The site on this bacterial PadR-family transcription regulator domain mixes aromatic and aliphatic side chains with a run of arginines. A binder must therefore cover greasy surface while living beside concentrated positive charge. None of these binders has been made or assayed, so every structure and binding effect is a prediction.

The target sequence is: MEPIRSQVKRGSAEFAILSVLADQPLHGYEIAKRIERQTQGLLVFNLASLYPLLYRLEKRRWVKASWDTSPQGRRRRHYRLTAAGKKQLAPLRAEWRLFFRALNRLAEVARA

The starting design, a 78-residue helical minibinder, is: SEEEELRLRREMFEDGAEEAMEGAMSPDPTRAERGLENLEEFIQAMRQQDDPELQRLADRYARRRPRLRREVERRRRQ

Predicted structure:
Amino acid sequence: MEPIRSQVKRGSAEFAILSVLADQPLHGYEIAKRIERQTQGLLVFNLASLYPLLYRLEKRRWVKASWDTSPQGRRRRHYRLTAAGKKQLAPLRAEWRLFFRALNRLAEVARA
Amino acid sequence: SEEEELRLRREMFEDGAEEAMEGAMSPDPTRAERGLENLEEFIQAMRQQDDPELQRLADRYARRRPRLRREVERRRRQ
Repeated sequence: MEPIRSQVKRGSAEFAILSVLADQPLHGYEIAKRIERQTQGLLVFNLASLYPLLYRLEKRRWVKASWDTSPQGRRRRHYRLTAAGKKQLAPLRAEWRLFFRALNRLAEVARA
Repeated sequence: SEEEELRLRREMFEDGAEEAMEGAMSPDPTRAERGLENLEEFIQAMRQQDDPELQRLADRYARRRPRLRREVERRRRQ
């Protein structure tokens, strides 16, 4: 059984990926950068950690990747949500809101 | 299928390693340093795969590492 810390970290990273893709398709580096920016630096993923998560989401068919060409001529994969991935956003947001509300209660008690 | 899974894995590593290379070649020293770190991790991950194509790809990127390290170090000193 995986440690709870790793399961939470993986699940939150997958949710973060799906959340930033809800706005527009993005390349892998752009996904990492947008997550970092939107979380004000609290969630920082290196690419070698992020790309296996993209692979898992693609295998699950929640995201789809297509090749395009950068201005310098290098081909790159950009990722977008599928219909199945979009359907997961609202329930995932609700689950994570409840989870974070619970953790915030514990953090507030500790400060009191 | 196993064939589809292998193709997706190869495409993921190819794209990720190229993204790391692009970062390592950045004129921004912070992005270049992070790119080199990402590239090293991708090389190691590819070498651990039981897939000759990924091992060959890792070797190609590994041969470019010394030049990239020198360039990243040069920019850091400036």

## Variant 1

Q: Binder Asn38, in helix 2, touches target Leu47 and hydrogen-bonds to its backbone. What does Asn38Phe do?

A: Computed binding drops sharply, and the model cannot place the binder reliably. The ring cannot make that hydrogen bond and may be too bulky.

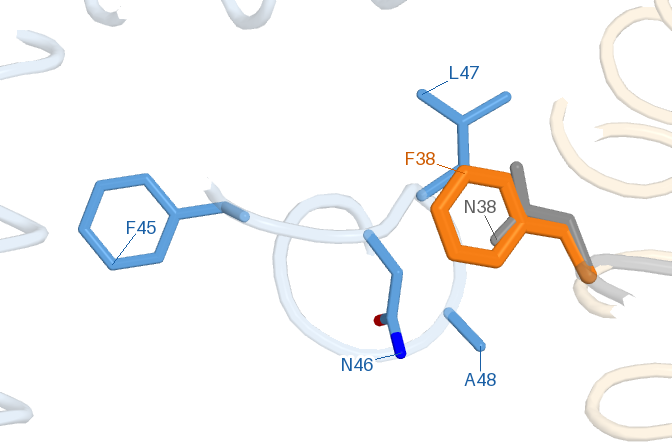
Asn38Phe, laid onto the earlier pose near target Leu47 and Ala48, with the old side chain gray, the new one orange and target residues blue. In every panel, a dashed line is a polar contact in that particular model; some don't hold up in repeat predictions, and the text doesn't count them.

## Variant 2

Q: Binder Glu22, in helix 1, forms a salt bridge with target Arg74. How does Glu22Ala fare?

A: The modelled interface improves, and this becomes the working design. Alanine still touches Arg74, while binder Glu14 reaches target Trp67 and binder Asp15 hydrogen-bonds to target Tyr79. Giving up the ion pair may let the helix settle better.

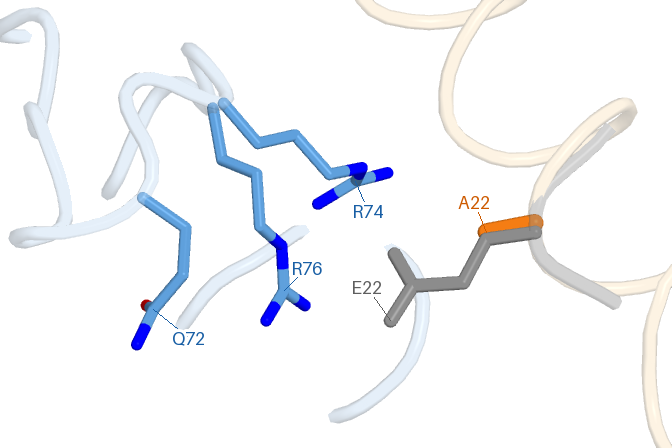
Glu22Ala with target Gln72, Arg74 and Arg76.

## Variant 3

Q: Binder Ala22 now rests against target Arg74. What follows from Ala22Asp?

A: Computed binding goes down, so alanine stays. The salt bridge returns, but the two contacts just gained disappear. Either acid seems to hold the helix in a less favorable position.

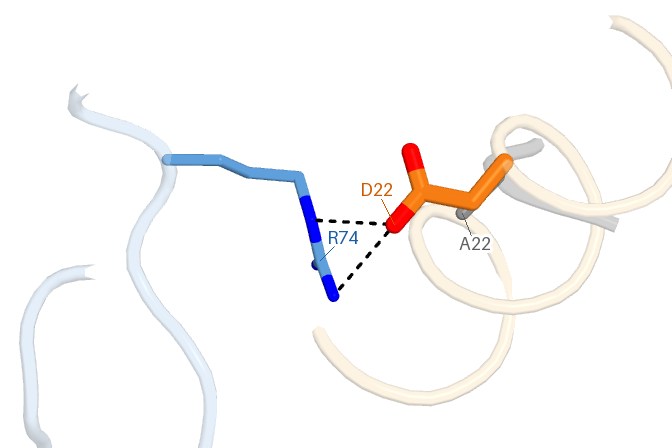
Ala22Asp with target Arg74.

## Variant 4

Q: Binder Glu4, early in helix 1, has no lasting target contact. What about Glu4Gln?

A: This variant is less likely to bind, by the model. Glutamine makes no steady contact either, and polar contacts elsewhere are both gained and lost, leaving no clear explanation.

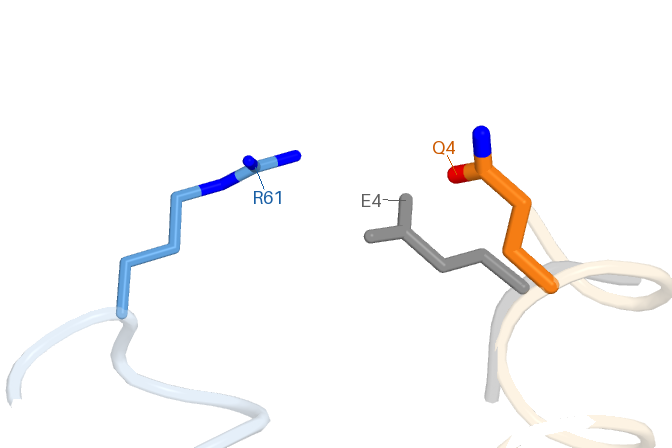
Glu4Gln with target Arg61.

## Variant 5

Q: Binder Glu11, in helix 1, lies against target Trp67 and pairs with target Arg77. What happens with Glu11Gln?

A: The modelled interface deteriorates severely, leaving no dependable pose. Glutamine keeps the shape but not the charge, suggesting that the salt bridge anchors the helix.

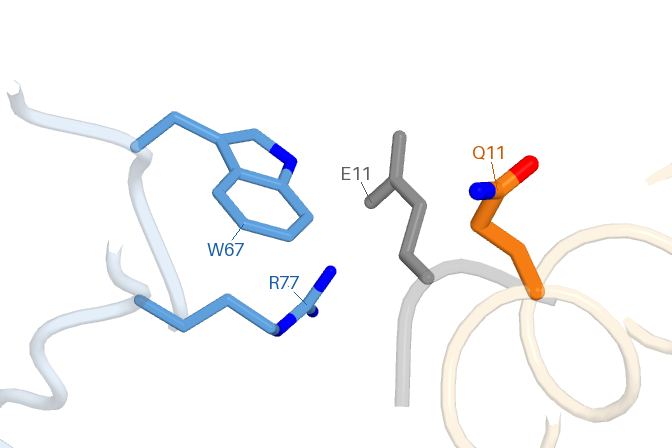
Glu11Gln with target Trp67 and Arg77.

## Variant 6

Q: Binder Glu18, in helix 1, only grazes target Arg74. How does Glu18Lys compare?

A: Computed binding falls. Lysine merely brushes target Trp67 and Arg75, and its positive charge is probably unwelcome beside the arginine-rich strand.

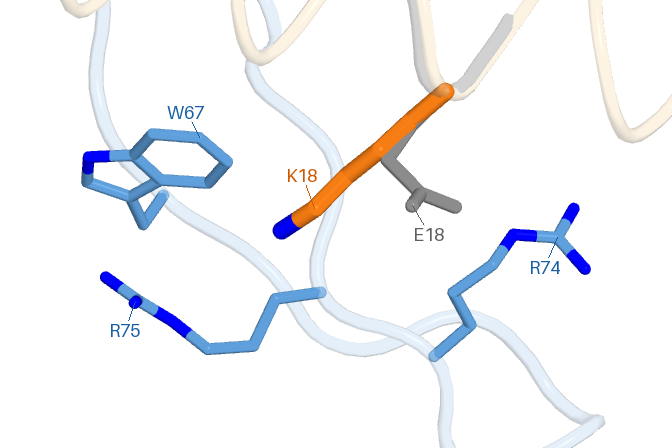
Glu18Lys with target Trp67, Arg74 and Arg75.

## Variant 7

Q: Binder Phe42, in helix 2, nestles against target Leu47, Ala48 and Tyr51. What does Phe42Leu do?

A: By the model, the variant is far less likely to bind. Leucine reaches only Ala48, apparently lacking the breadth to cover this hydrophobic patch.

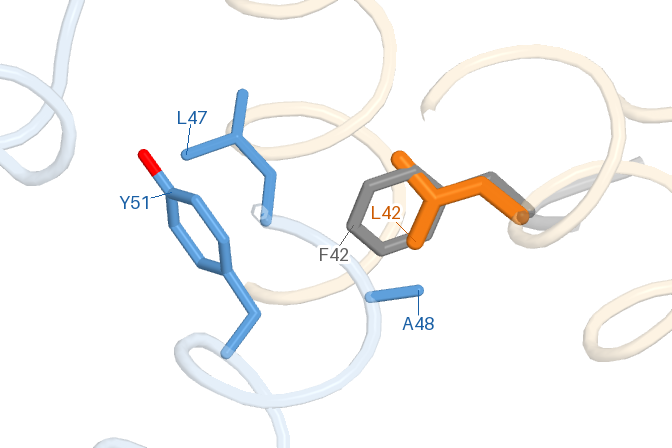
Phe42Leu with target Leu47, Ala48 and Tyr51.

## Variant 8

Q: Binder Asp15, in helix 1, touches target Trp67 and hydrogen-bonds to target Tyr51, Tyr79 and the Arg77 backbone. What comes of Asp15Ala?

A: Computed binding goes up, and the working design now carries Glu22Ala/Asp15Ala. Alanine sits against Tyr51 and Arg77. Binder Glu11 gains a hydrogen bond to target Trp67 and binder Glu5 pairs with target Lys59, although the Asn38 hydrogen bond and a bridge from binder Glu19 to target Arg74 are lost. Stripping water from the aspartate may have cost more than its bonds repaid.

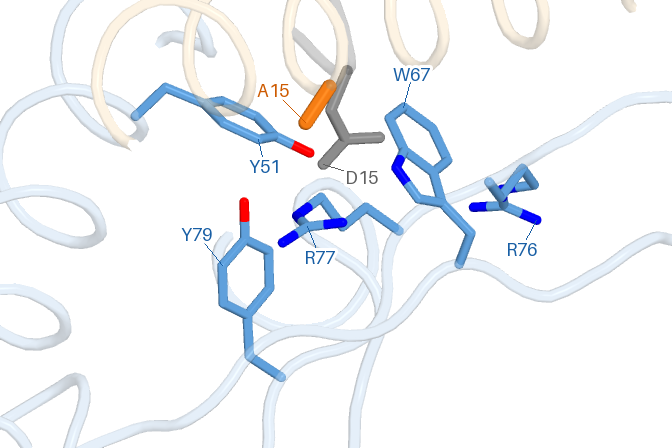
Asp15Ala with target Tyr51, Trp67, Arg77 and Tyr79.

## Variant 9

Q: Binder Ala45, in helix 2, makes no consistent target contact. What is the effect of Ala45Arg?

A: Computed binding is about level, and alanine stays. Arginine touches target Ala48 and hydrogen-bonds to its backbone, but immobilizing a flexible side chain may cancel the gain.

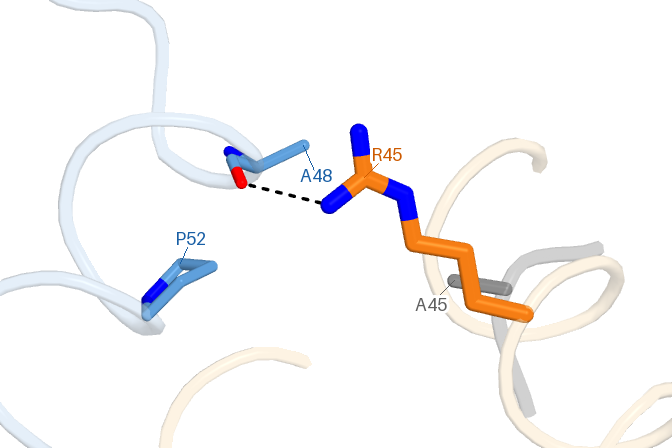
Ala45Arg with target Ala48 and Pro52.

## Variant 10

Q: Binder Arg31, in helix 2, leans on target Tyr29, close to the like charge of target Arg76. How does Arg31Asp fare?

A: The modelled interface deteriorates. Aspartate hydrogen-bonds to Tyr29 instead of lying against it, and binder Glu19 loses touch with target Tyr51. Covering the ring may matter more than relieving repulsion.

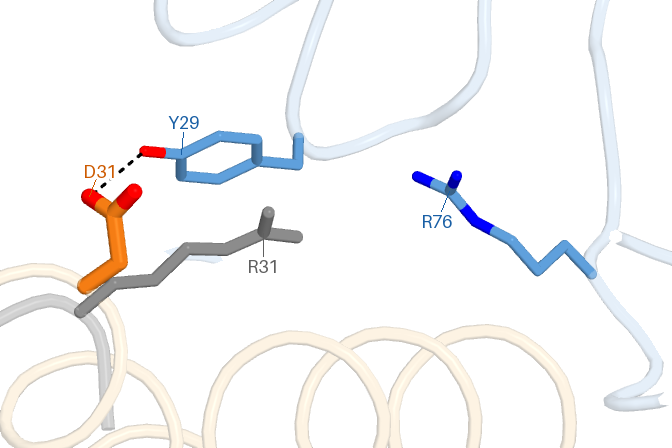
Arg31Asp with target Tyr29 and Arg76.

## Variant 11

Q: Binder Arg9, in helix 1, lies against target Tyr55. What about Arg9Leu?

A: The modelled interface is about as good as before, and arginine is kept. Leucine also meets Tyr55, though binder Glu5 loses its salt bridge. Nonpolar contact seems sufficient at position 9.

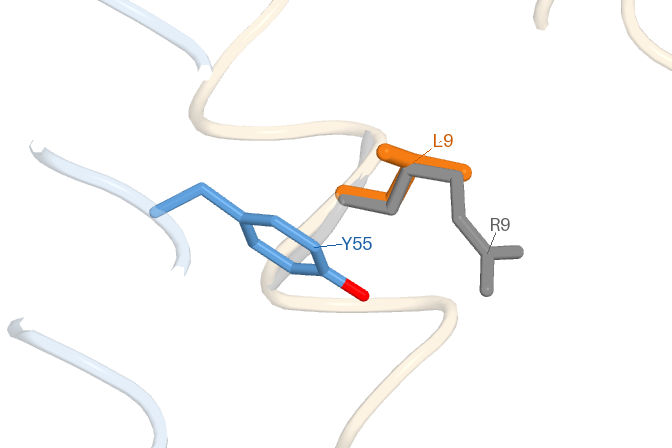
Arg9Leu with target Tyr55.

## Variant 12

Q: Binder Glu19, in helix 1, contacts target Tyr29, Leu47 and Tyr51 and pairs with target Arg76. What does Glu19Gln do?

A: Computed binding goes down steeply. Glutamine keeps the same close neighbors but loses the salt bridge, which points to the charge as the vital feature.

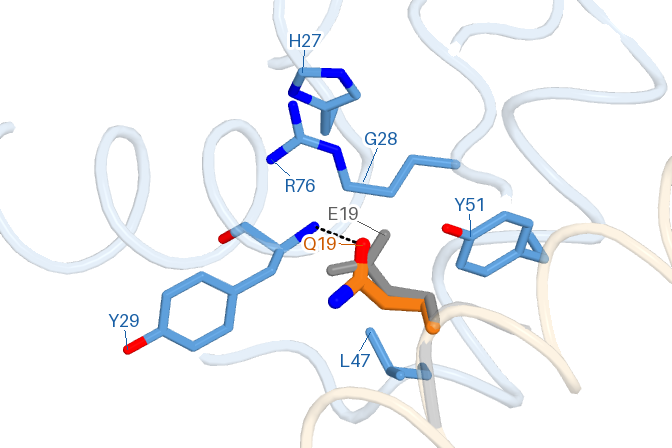
Glu19Gln with target Tyr29, Leu47, Tyr51 and Arg76.

## Variant 13

Q: Binder Phe42 still spans target Leu47, Ala48 and Tyr51. What follows from Phe42Tyr?

A: The variant is much less likely to bind, by the model. Tyrosine hydrogen-bonds to the Leu47 backbone and touches Leu47 and Ala48 but, like leucine, loses Tyr51. Accommodating the hydroxyl probably displaces the ring.

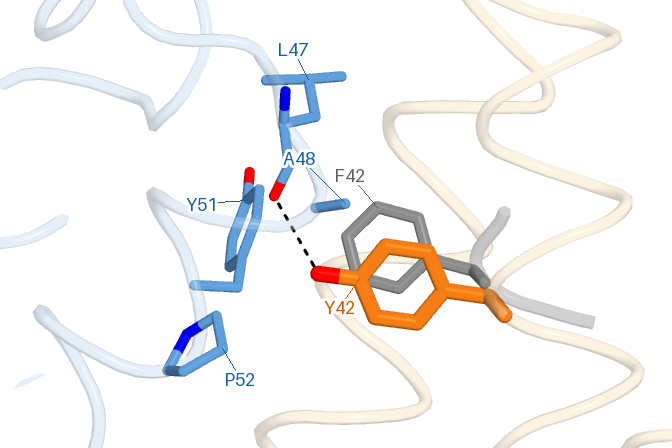
Phe42Tyr with target Leu47, Ala48, Tyr51 and Pro52.

## Variant 14

Q: Binder Arg31 remains against target Tyr29 and near target Arg76. How does Arg31Asn compare?

A: Computed binding declines. Asparagine holds no steady contact with the target. As with aspartate, the side chain seems too short to cover Tyr29.

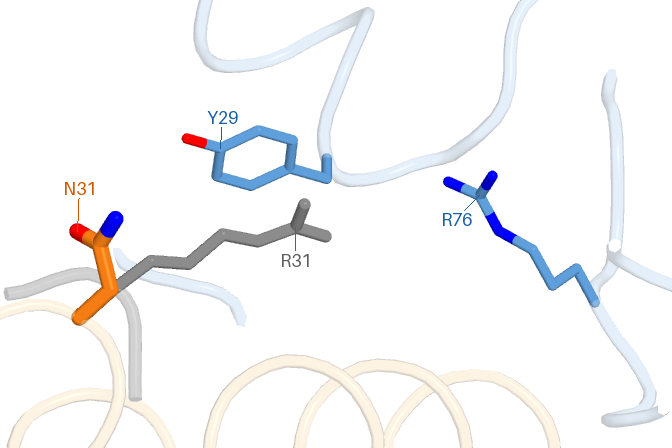
Arg31Asn with target Tyr29 and Arg76.

## Variant 15

Q: Binder Ala20, in helix 1, just brushes target Leu47. What happens with Ala20Gly?

A: Computed binding is essentially unchanged, so alanine remains. Glycine has no lasting target contact, suggesting that the methyl group contributes little.

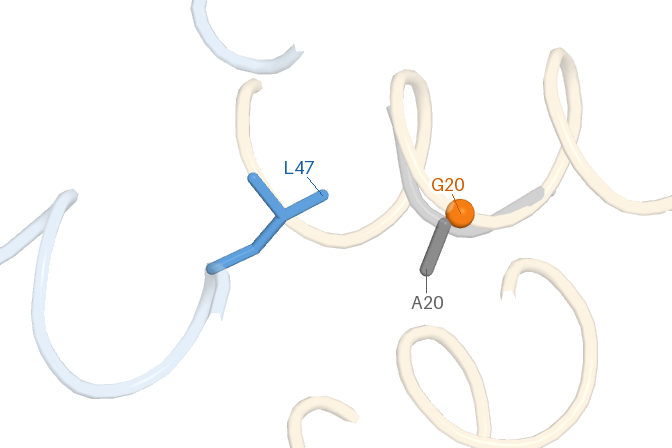
Ala20Gly with target Leu47.

## Variant 16

Q: With binder Ala20 still skimming target Leu47, what does Ala20Val do?

A: The modelled interface deteriorates. Valine makes fuller contact with Leu47, but binder Glu11 loses its hydrogen bond to target Trp67. The branched side chain, less suited to helices, may nudge helix 1 out of place.

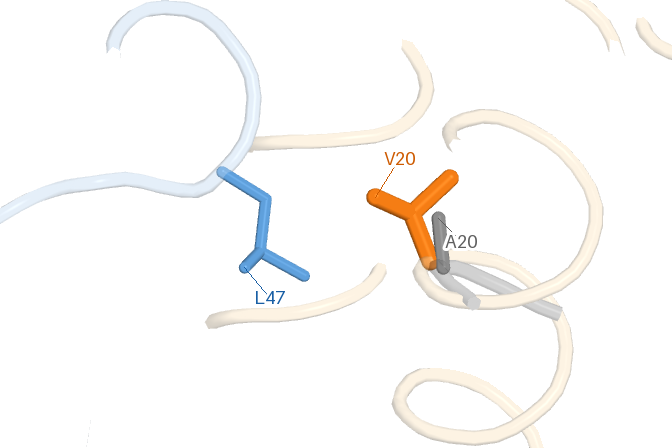
Ala20Val with target Leu47.

## Variant 17

Q: Binder Met12, in helix 1, lies across target Tyr51 and Tyr55. How does Met12Tyr fare?

A: Computed binding falls heavily. Tyrosine touches target Leu54, Tyr55, Glu58 and Tyr79, hydrogen-bonding to Glu58 and the Leu54 backbone. However, both it and binder Glu19 lose Tyr51, so the rigid ring probably disturbs the central fit.

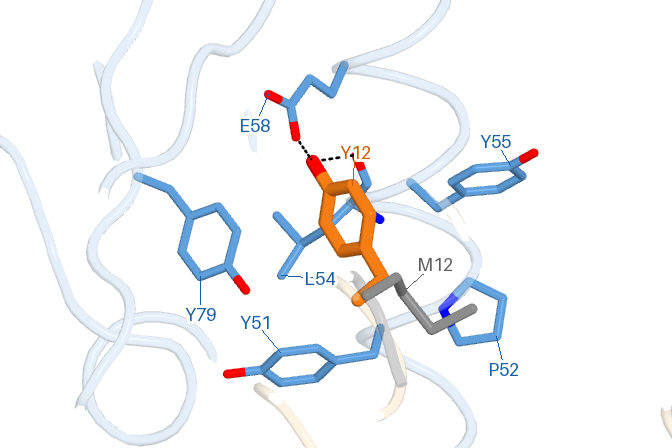
Met12Tyr with target Tyr51, Leu54, Tyr55, Glu58 and Tyr79.

## What the target wants

The best design overall is Glu22Ala/Asp15Ala, which has a confidently modelled interface and is predicted to bind far better than the start.

Its sequence is: SEEEELRLRREMFEAGAEEAMAGAMSPDPTRAERGLENLEEFIQAMRQQDDPELQRLADRYARRRPRLRREVERRRRQ

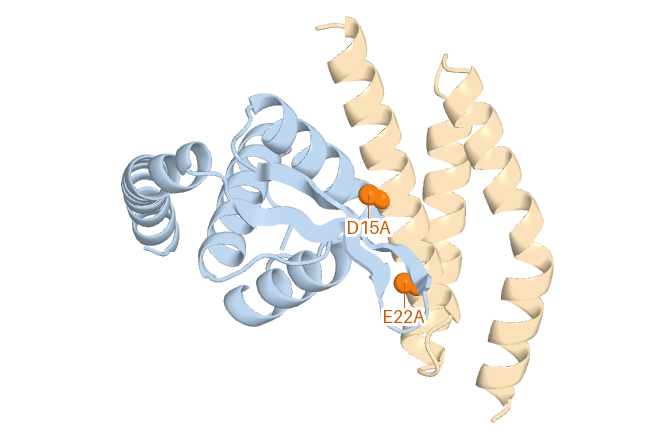
The final complex, with the target pale blue, the binder pale orange and the Glu22Ala/Asp15Ala side chains as orange spheres.

The predictions favor a hydrophobic center held by two ion pairs. Binder Met12 and Phe42 cover target Tyr51, with the flexible methionine also reaching target Tyr55 and the plain phenyl ring reaching target Leu47 and Ala48. Binder Glu11 and Glu19 need their negative charges, facing target Arg77 and Arg76.

Around that center, the model prefers alanine at binder positions 15 and 22, a small residue at 20, a long side chain at 31 against target Tyr29, and asparagine over a bulky ring at 38. Positions 9 and 45 tolerate the substitutions tried.

The predictions argue against neutralizing binder Glu4, Glu11 or Glu19, placing lysine at 18, or trading away contact with target Tyr51. An added hydrogen bond or salt bridge is no guarantee of better computed binding on this surface.